Biochemist: Which surface does this minibinder cover? The target is a DUF7344 domain-containing protein from Natronosalvus.

Target sequence: MTTNIPSPALFEQAGEVTSTFDLLADQRRRVVVRYLEETTGPATLGELAEEISVRESSGRLHSISDHADAQHDHLRSITISLHHVHIPKLADADAIDYDPETKTALLTETGERIAARMDAICGEPRDTYDRSS

Starting binder, 77 residues: MYKEIRRVFRRLLRMVLSGNEEAFYYFREYLGLNSVDDVKYFIRSILKMSDEELEEYFEDEEEREFFEEVIKEFAER

Modelled complex:
Amino acid sequence: MTTNIPSPALFEQAGEVTSTFDLLADQRRRVVVRYLEETTGPATLGELAEEISVRESSGRLHSISDHADAQHDHLRSITISLHHVHIPKLADADAIDYDPETKTALLTETGERIAARMDAICGEPRDTYDRSS
Amino acid sequence: MYKEIRRVFRRLLRMVLSGNEEAFYYFREYLGLNSVDDVKYFIRSILKMSDEELEEYFEDEEEREFFEEVIKEFAER
């Protein structure tokens, strides 16, 4: 399995280095974009991690009393992935403005366009309902 | 510790780029990173940090514990 990674320079020239598809392939990045769109304001890394944690805890009702330490470790893992992967990828794509001093993200105009396309790319038809009025 | 962090993470990057499934599954299991590109992004993020940035980052004990676990897993084999 020698899957050659495409040259970043070629995709950057064609606007495919951080394609919208690759950017939105990860569910956590989709949550970040959606959350920022819905709040229409900045959110801290902690607020984003908490939102992701809540959405990923769908099975927690069966074990709510059992795993406080596991929940804390899960939140830590989400926070690390946001800090080192998801926030940087979104920022590199100009989807968010991120201030590392305050750990605060804000959706850009590019990010708003990405959010509008997210349902079509990920199969969740949200934009279609907004246009029906 | 910072030199060891960089040494371990450079090795991890080489492992992932060569298709090593063990390194990939480790980050998928512990960080929820489901693509090689996201795992590479993570490793490169760590490798870009200066000593001063790592020192400030590790003032958070939980962040330090996580990286110490990674180092133990891959520096010891």
């Amino acid at each position: 399995m020698t899957t050659n990674i495409p040259s970043p320079a070629l995709f950057e020239q064609a606007g495919e280095v951080t394609s919208t598809f690759d950017l939105l392939a990860d569910q956590r990045r989709r949550v970040v974009v959606r959350y920022l769109e819905e709040t229409t304001g900045p959110a801290t890394l902690g607020e984003l991690a908490e939102e992701i944690s809540v959405r990923e805890s769908s099975g927690r009702l069966h074990s709510i009393s059992d795993h406080a330490d596991a929940q804390h470790d899960h939140l830590r893992s989400i926070t690390i992935s946001l800090h080192h992967v998801h926030i940087p990828k979104l920022a590199d794509a100009d989807a968010i403005d991120y201030d590392p001093e305050t750990k605060t993200a804000l959706l850009t105009e590019t990010g708003e366009r990405i959010a509008a396309r997210m349902d079509a790319i990920c199969g969740e038809p949200r934009d279609t309902y907004d246009r029906s009025s | 510790m910072y030199k060891e962090i960089r040494r371990v993470f450079r090795r991890l990057l080489r492992m992932v780029l060569s298709g090593n499934e063990e390194a990939f599954y480790y980050f998928r299991e512990y960080l929820g990173l489901n693509s090689v590109d996201d795992v590479k992004y993570f490793i490169r993020s760590i490798l870009k940090m200066s000593d001063e940035e790592l020192e400030e980052y590790f003032e958070d004990e939980e962040e330090r514990e996580f990286f110490e676990e990674v180092i133990k897993e891959f520096a010891e084999r």

Structural biologist: A mostly helical patch. The target's Ile80, His84 and Val85 form its middle, with His72 and Arg76 on one side and Arg29 and Lys89 on the other. All structures and binding effects here are computed, not measured.

Biochemist: What do the binder mutations K40L, E63M and E69K do?

Structural biologist: Predicted affinity is higher, so this variant becomes the parent, the design that further mutations build on. Met63 lies against the target's Ile80 as glutamate did, and may suit that nonpolar neighbor better. Lys69 trades a salt bridge with target Arg76 for a like-charge pairing, position 40 stays off the interface, and binder Tyr41 gains contact with target His84. No single mutation can be credited.

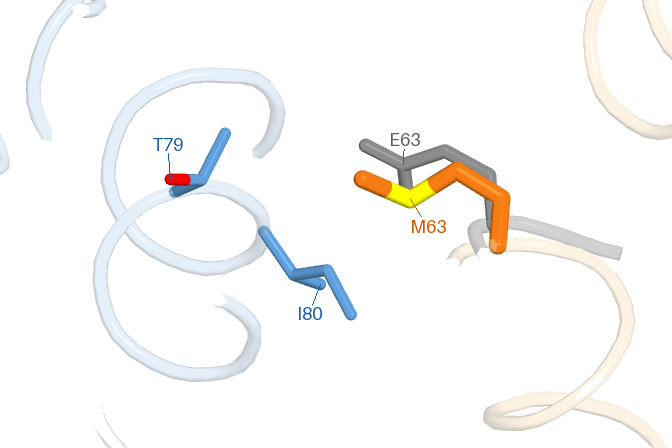
E63M near target Thr79 and Ile80, with the old side chain gray, the new one orange and target residues blue. These views use one predicted model apiece and draw its polar contacts as dashes; the text follows the consensus of the predictions, so the two can differ.

Biochemist: What about S45R with E62N?

Structural biologist: It comes out far behind the parent in the prediction. Binder Ser45 hydrogen-bonds to target His84, whereas arginine rests on Pro88. Binder Glu62 hydrogen-bonds to the target's His72 and Arg76; the shorter, neutral asparagine only lies against Arg76 and Ile80.

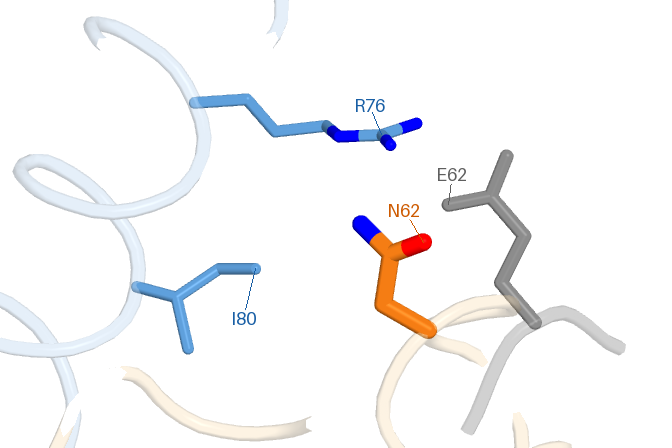
E62N near target Arg76 and Ile80, with the old binder overlaid on the new pose.

Biochemist: And S45R with M49Y?

Structural biologist: The predicted effect is negative. In a binder loop, Tyr49 hydrogen-bonds to target His84, which methionine only grazed. However, binder positions 45 and 57 lose their hydrogen bonds to that histidine, and the new one apparently doesn't compensate.

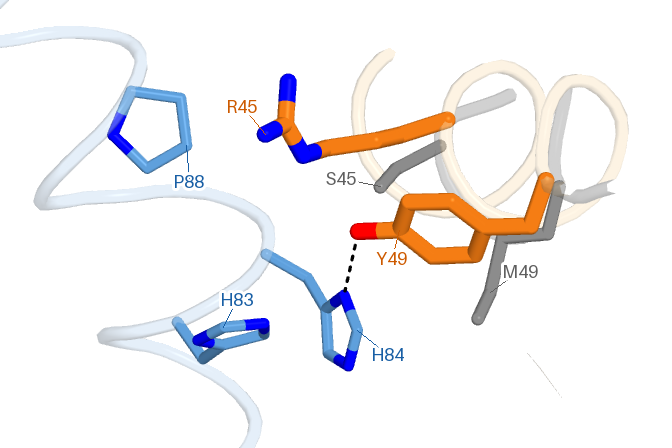
S45R and M49Y near target His83, His84 and Pro88.

Biochemist: How do E29R, S45R and E62N fare?

Structural biologist: Predicted affinity is much lower. Binder position 29 has no stable contact before or after. Arg45 and Asn62 still touch the target, but without the parent's hydrogen bonds, and binder Tyr41 and Ile46 come away from target His84.

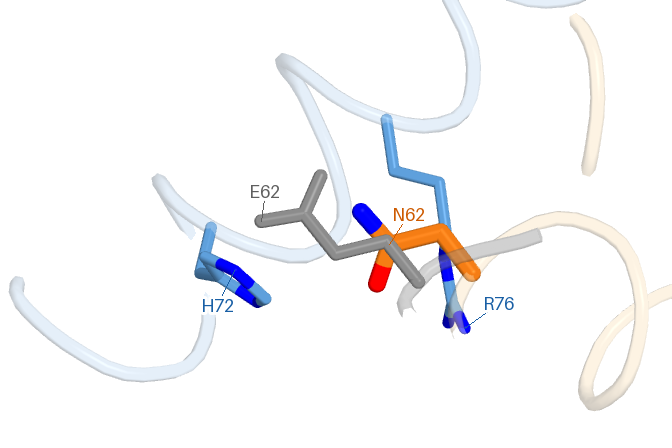
E62N beside target His72 and Arg76.

Biochemist: Suppose E76N accompanies S45R and E62N.

Structural biologist: That is expected to reduce affinity greatly. The binder's position 76 has no lasting contact either way. The same hydrogen bonds and His84 packing disappear, and binder Phe42 also leaves target Ile80.

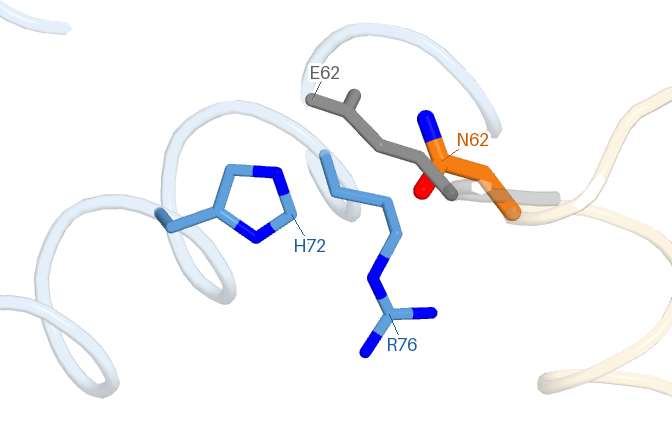
E62N with the target's His72 and Arg76.

Biochemist: What happens with D38F and M63W?

Structural biologist: The variant is predicted to bind far worse. In the parent, Asp38 forms salt bridges with target Arg29 and Lys89, and Met63 touches target Ile80. Phenylalanine cannot pair with those charges, which may matter, but the variant's placement is too uncertain to describe new contacts.

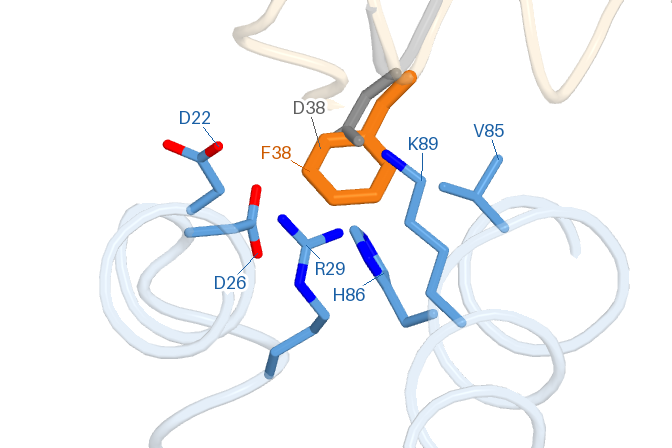
D38F overlaid on the parent's pose, near target Asp26, Arg29, Val85 and Lys89.

Biochemist: And D38F together with F42G and E62Y?

Structural biologist: It falls far behind in the prediction, with no reliable binding arrangement. Besides the carboxylates at binder positions 38 and 62, it removes the Phe42 ring that spans target Ile80, His84 and Val85. Glycine has no side chain to fill that space.

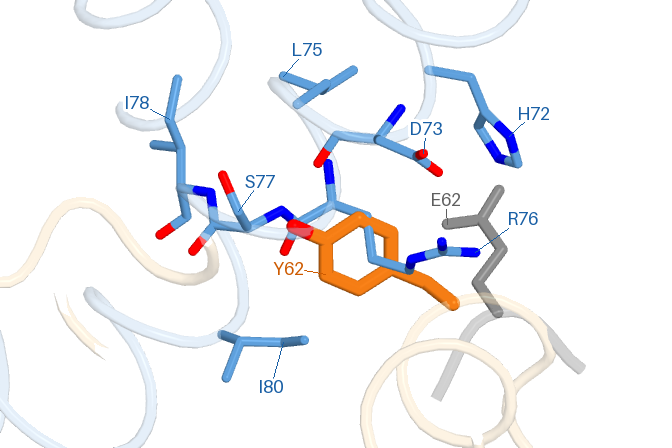
E62Y overlaid on the parent's pose, near target His72, Arg76, Ser77 and Ile80.

Biochemist: What do N34W, F42H and Y57S give?

Structural biologist: A strongly negative predicted effect. The binder's more polar His42 keeps target His84 and Val85 but loses Ile80. Ser57 lacks tyrosine's reach and its hydrogen bond to target His84, while Trp34 loses asparagine's faint contact with target Asp26.

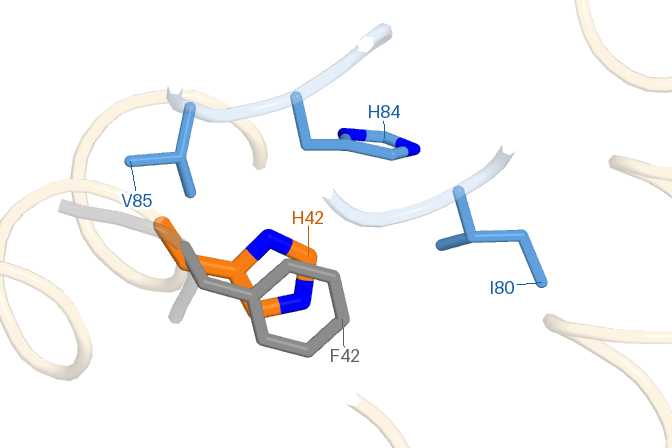
F42H beside target Ile80, His84 and Val85.

Biochemist: How about pairing M49Y with E62N?

Structural biologist: Predicted affinity is lower. Binder Tyr49 again hydrogen-bonds to target His84, while the unchanged Ser45 loses contact with it, suggesting competition for the histidine. Binder Asn62 touches target Arg76 but no longer reaches His72.

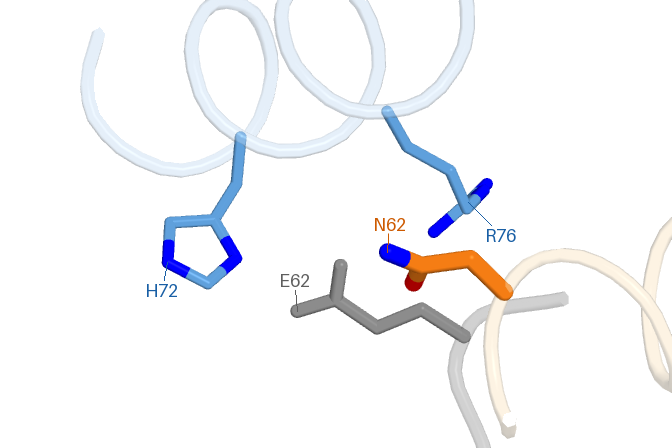
E62N near target His72 and Arg76.

Biochemist: What of L31H, D38W and E62Y?

Structural biologist: They are expected to reduce affinity sharply. The parent's Leu31 lies against target Ser77 and Ile80, with a backbone hydrogen bond to Arg28. The variant cannot be placed with confidence; replacing the acids at 38 and 62 with bulky rings plausibly contributes.

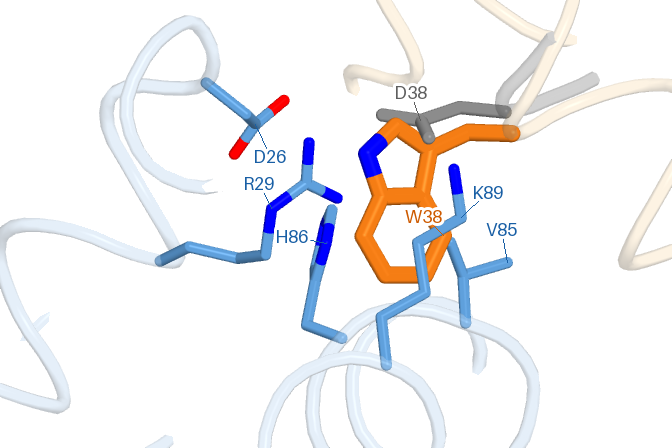
D38W overlaid on the parent's pose, near target Asp26, Arg29, Val85 and Lys89.

Biochemist: And S45R with E62I?

Structural biologist: That pair is predicted to bind much worse. Binder Arg45 does hydrogen-bond to target His84 here, although neighboring Ile46 loses its contact. Binder Ile62 touches target Arg76 without glutamate's charge or hydrogen bonds, so packing alone seems insufficient there.

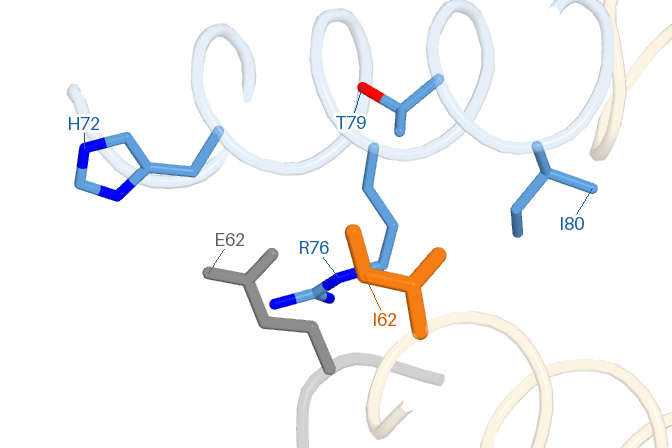
E62I among target His72, Arg76, Thr79 and Ile80.

Biochemist: Where do E29R, S45R and Y57L land?

Structural biologist: Far behind in the prediction. Binder position 29 remains off the interface. Arg45 and Leu57 both touch target His84, but neither retains the hydrogen bond that serine or tyrosine made. Binder Glu62 is intact, so disturbing the histidine's surroundings may be costly in itself.

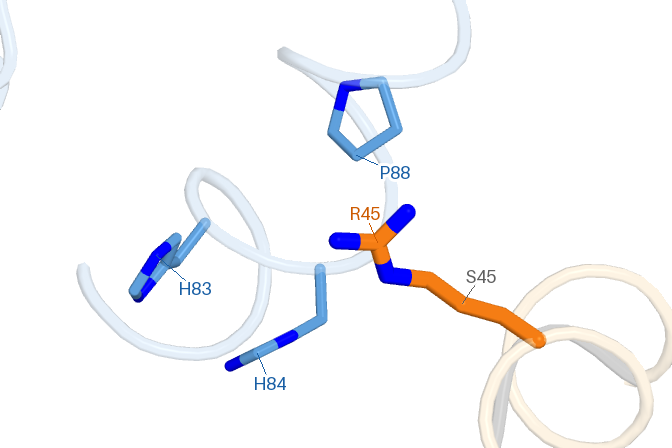
S45R near target His83, His84 and Pro88, with the old binder overlaid on the new pose.

Biochemist: What about Y30F, L33I and S45G?

Structural biologist: Predicted affinity is far lower. Binder position 30 only brushes the target with either ring. Ile33 touches target Val85 more weakly than leucine did, and Gly45 gives up serine's hold on target His84. Smallness alone may not be enough at 45.

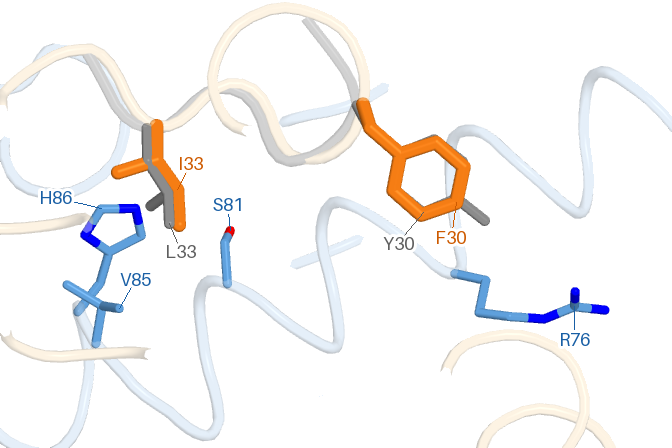
L33I and Y30F near target Arg76, Ser81, Val85 and His86.

Biochemist: And L33H, D38W and F66D?

Structural biologist: The predicted effect is strongly negative, and the new contacts are unresolved. The parent's Leu33 and Phe66 cover target Val85 and Ile80, respectively. Polar replacements probably suit those surfaces poorly, and tryptophan cannot make Asp38's salt bridges.

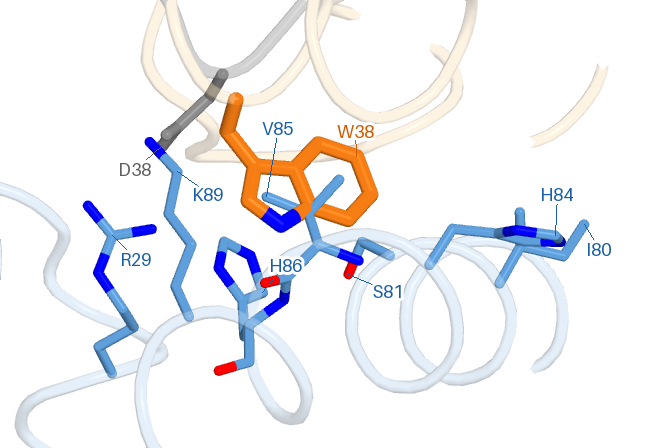
D38W overlaid on the parent's pose, near target Arg29, His84, Val85 and Lys89.

Biochemist: How does F42H do with M49E?

Structural biologist: It is predicted to bind far worse. Binder His42 again misses target Ile80, which hints that the larger, nonpolar ring fits better. Glu49 loses methionine's slight contact with target His84, and binder Ser45 also detaches from that histidine.

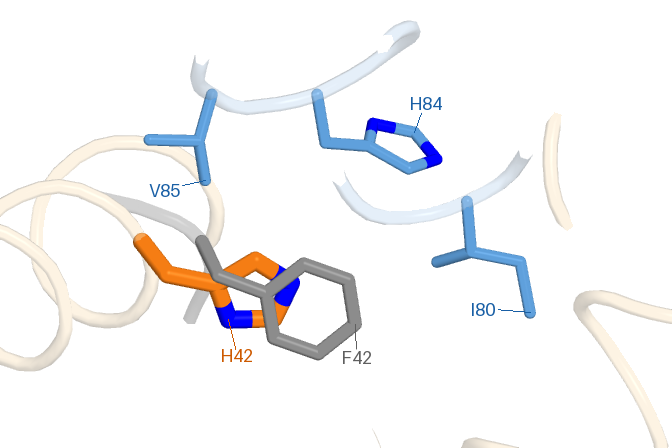
F42H with the target's Ile80, His84 and Val85.

Biochemist: What do L17E and E21M do?

Structural biologist: They are expected to enhance affinity, and this variant becomes the parent. Binder positions 17 and 21, in the first and second helices, make no stable target contact before or after, so the contacts don't explain the gain.

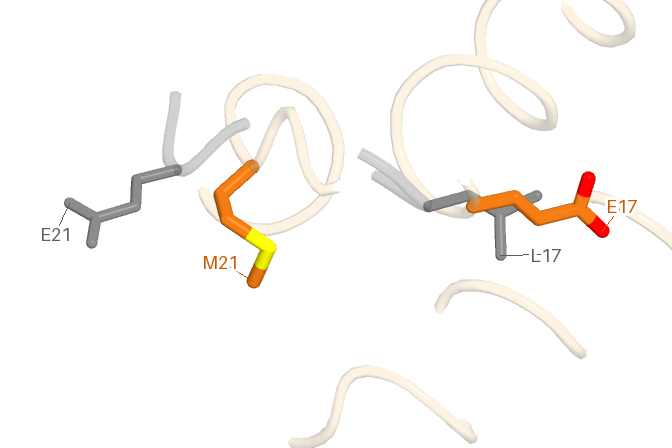
L17E and E21M, with no target residue close enough to draw.

Biochemist: On that parent, what about L33K and Y41I?

Structural biologist: Predicted affinity is much lower. Lys33 leaves target Val85 and merely grazes Asp26. Ile41 keeps target Val85 and Lys89 but lacks tyrosine's reach to His84 and Pro88. A new salt bridge from binder Asp60 to target Arg76 apparently cannot offset the lost packing.

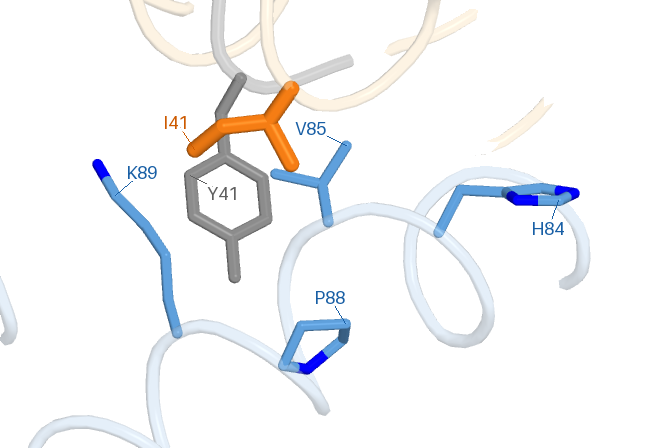
Y41I beside target His84, Val85, Pro88 and Lys89.

Biochemist: And Y30L, I46T and E65D?

Structural biologist: The variant comes out behind in the prediction. Binder position 30 still only skims target Ser77. Thr46 scarcely reaches target His84, where isoleucine packed, and Asp65 loses glutamate's salt bridge to target Arg76. Aspartate keeps the charge but is probably too short.

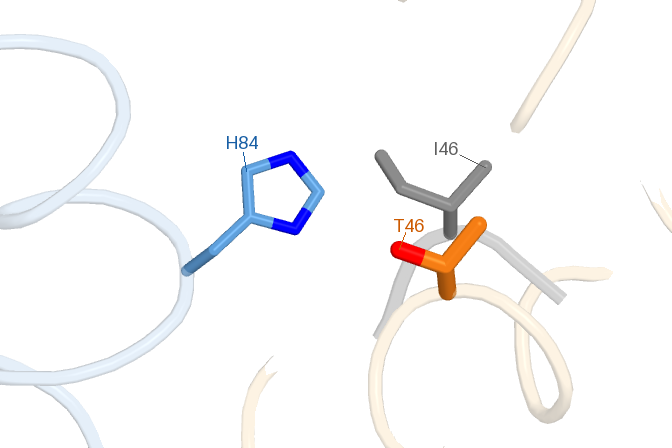
I46T beside target His84.

Biochemist: What happens with F42R, E62Q and F66Y?

Structural biologist: They are expected to reduce affinity greatly. Binder Arg42 gains a hydrogen bond to target His84 but abandons Ile80, which binder Tyr66 now hardly touches. Gln62 stays against target Arg76 while losing glutamate's hydrogen bonds to it and His72.

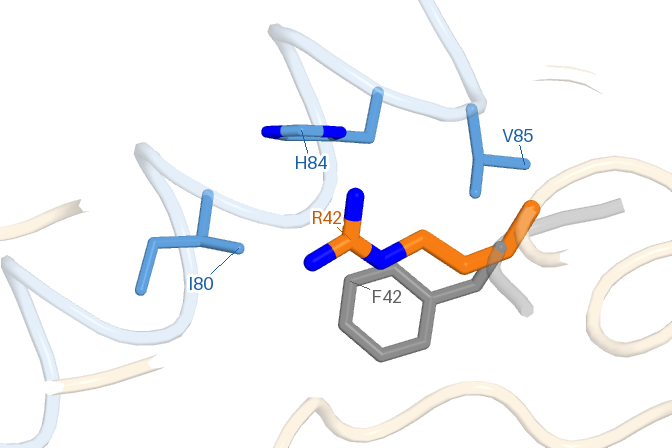
F42R near target Ile80, His84 and Val85.

Biochemist: Which design is best overall?

Structural biologist: The one carrying L17E, E21M, K40L, E63M and E69K. It is predicted to bind far better than the starting binder, with a confidently modelled interface.

Final sequence: MYKEIRRVFRRLLRMVESGNMEAFYYFREYLGLNSVDDVLYFIRSILKMSDEELEEYFEDEEMREFFEKVIKEFAER

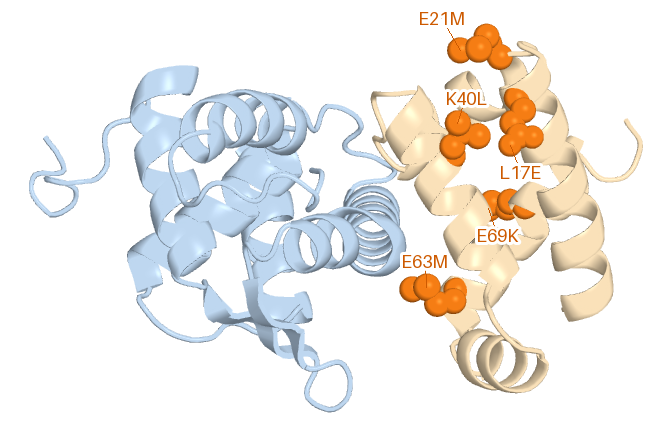
The final complex, with the target pale blue, the binder pale orange and side chains that differ from the start as orange spheres.

Biochemist: So what does this target want from a binder?

Structural biologist: The mutations come in groups, so individual preferences are inferences. The predictions favor nonpolar cover for the target's Ile80 and Val85, supplied by binder Leu31, Leu33, Phe42, Met63 and Phe66, with the Tyr41 ring extending to target Pro88. Around target His84, they favor hydrogen bonds from a small Ser45 and a long Tyr57, with Ile46 packed alongside.

At the edges they favor acids with enough reach: binder Asp38 for target Arg29 and Lys89, Glu62 for target His72 and Arg76, and Glu65 for that same arginine. Not every salt bridge seems essential, since the best design does without the one from binder Glu69.

The predictions disfavor variants with aromatic rings at binder position 38, polar residues or glycine at 42, arginine or glycine at 45, or neutral residues at 62. They also argue against adding a hydrogen bond to target His84 at the expense of existing bonds or nonpolar packing.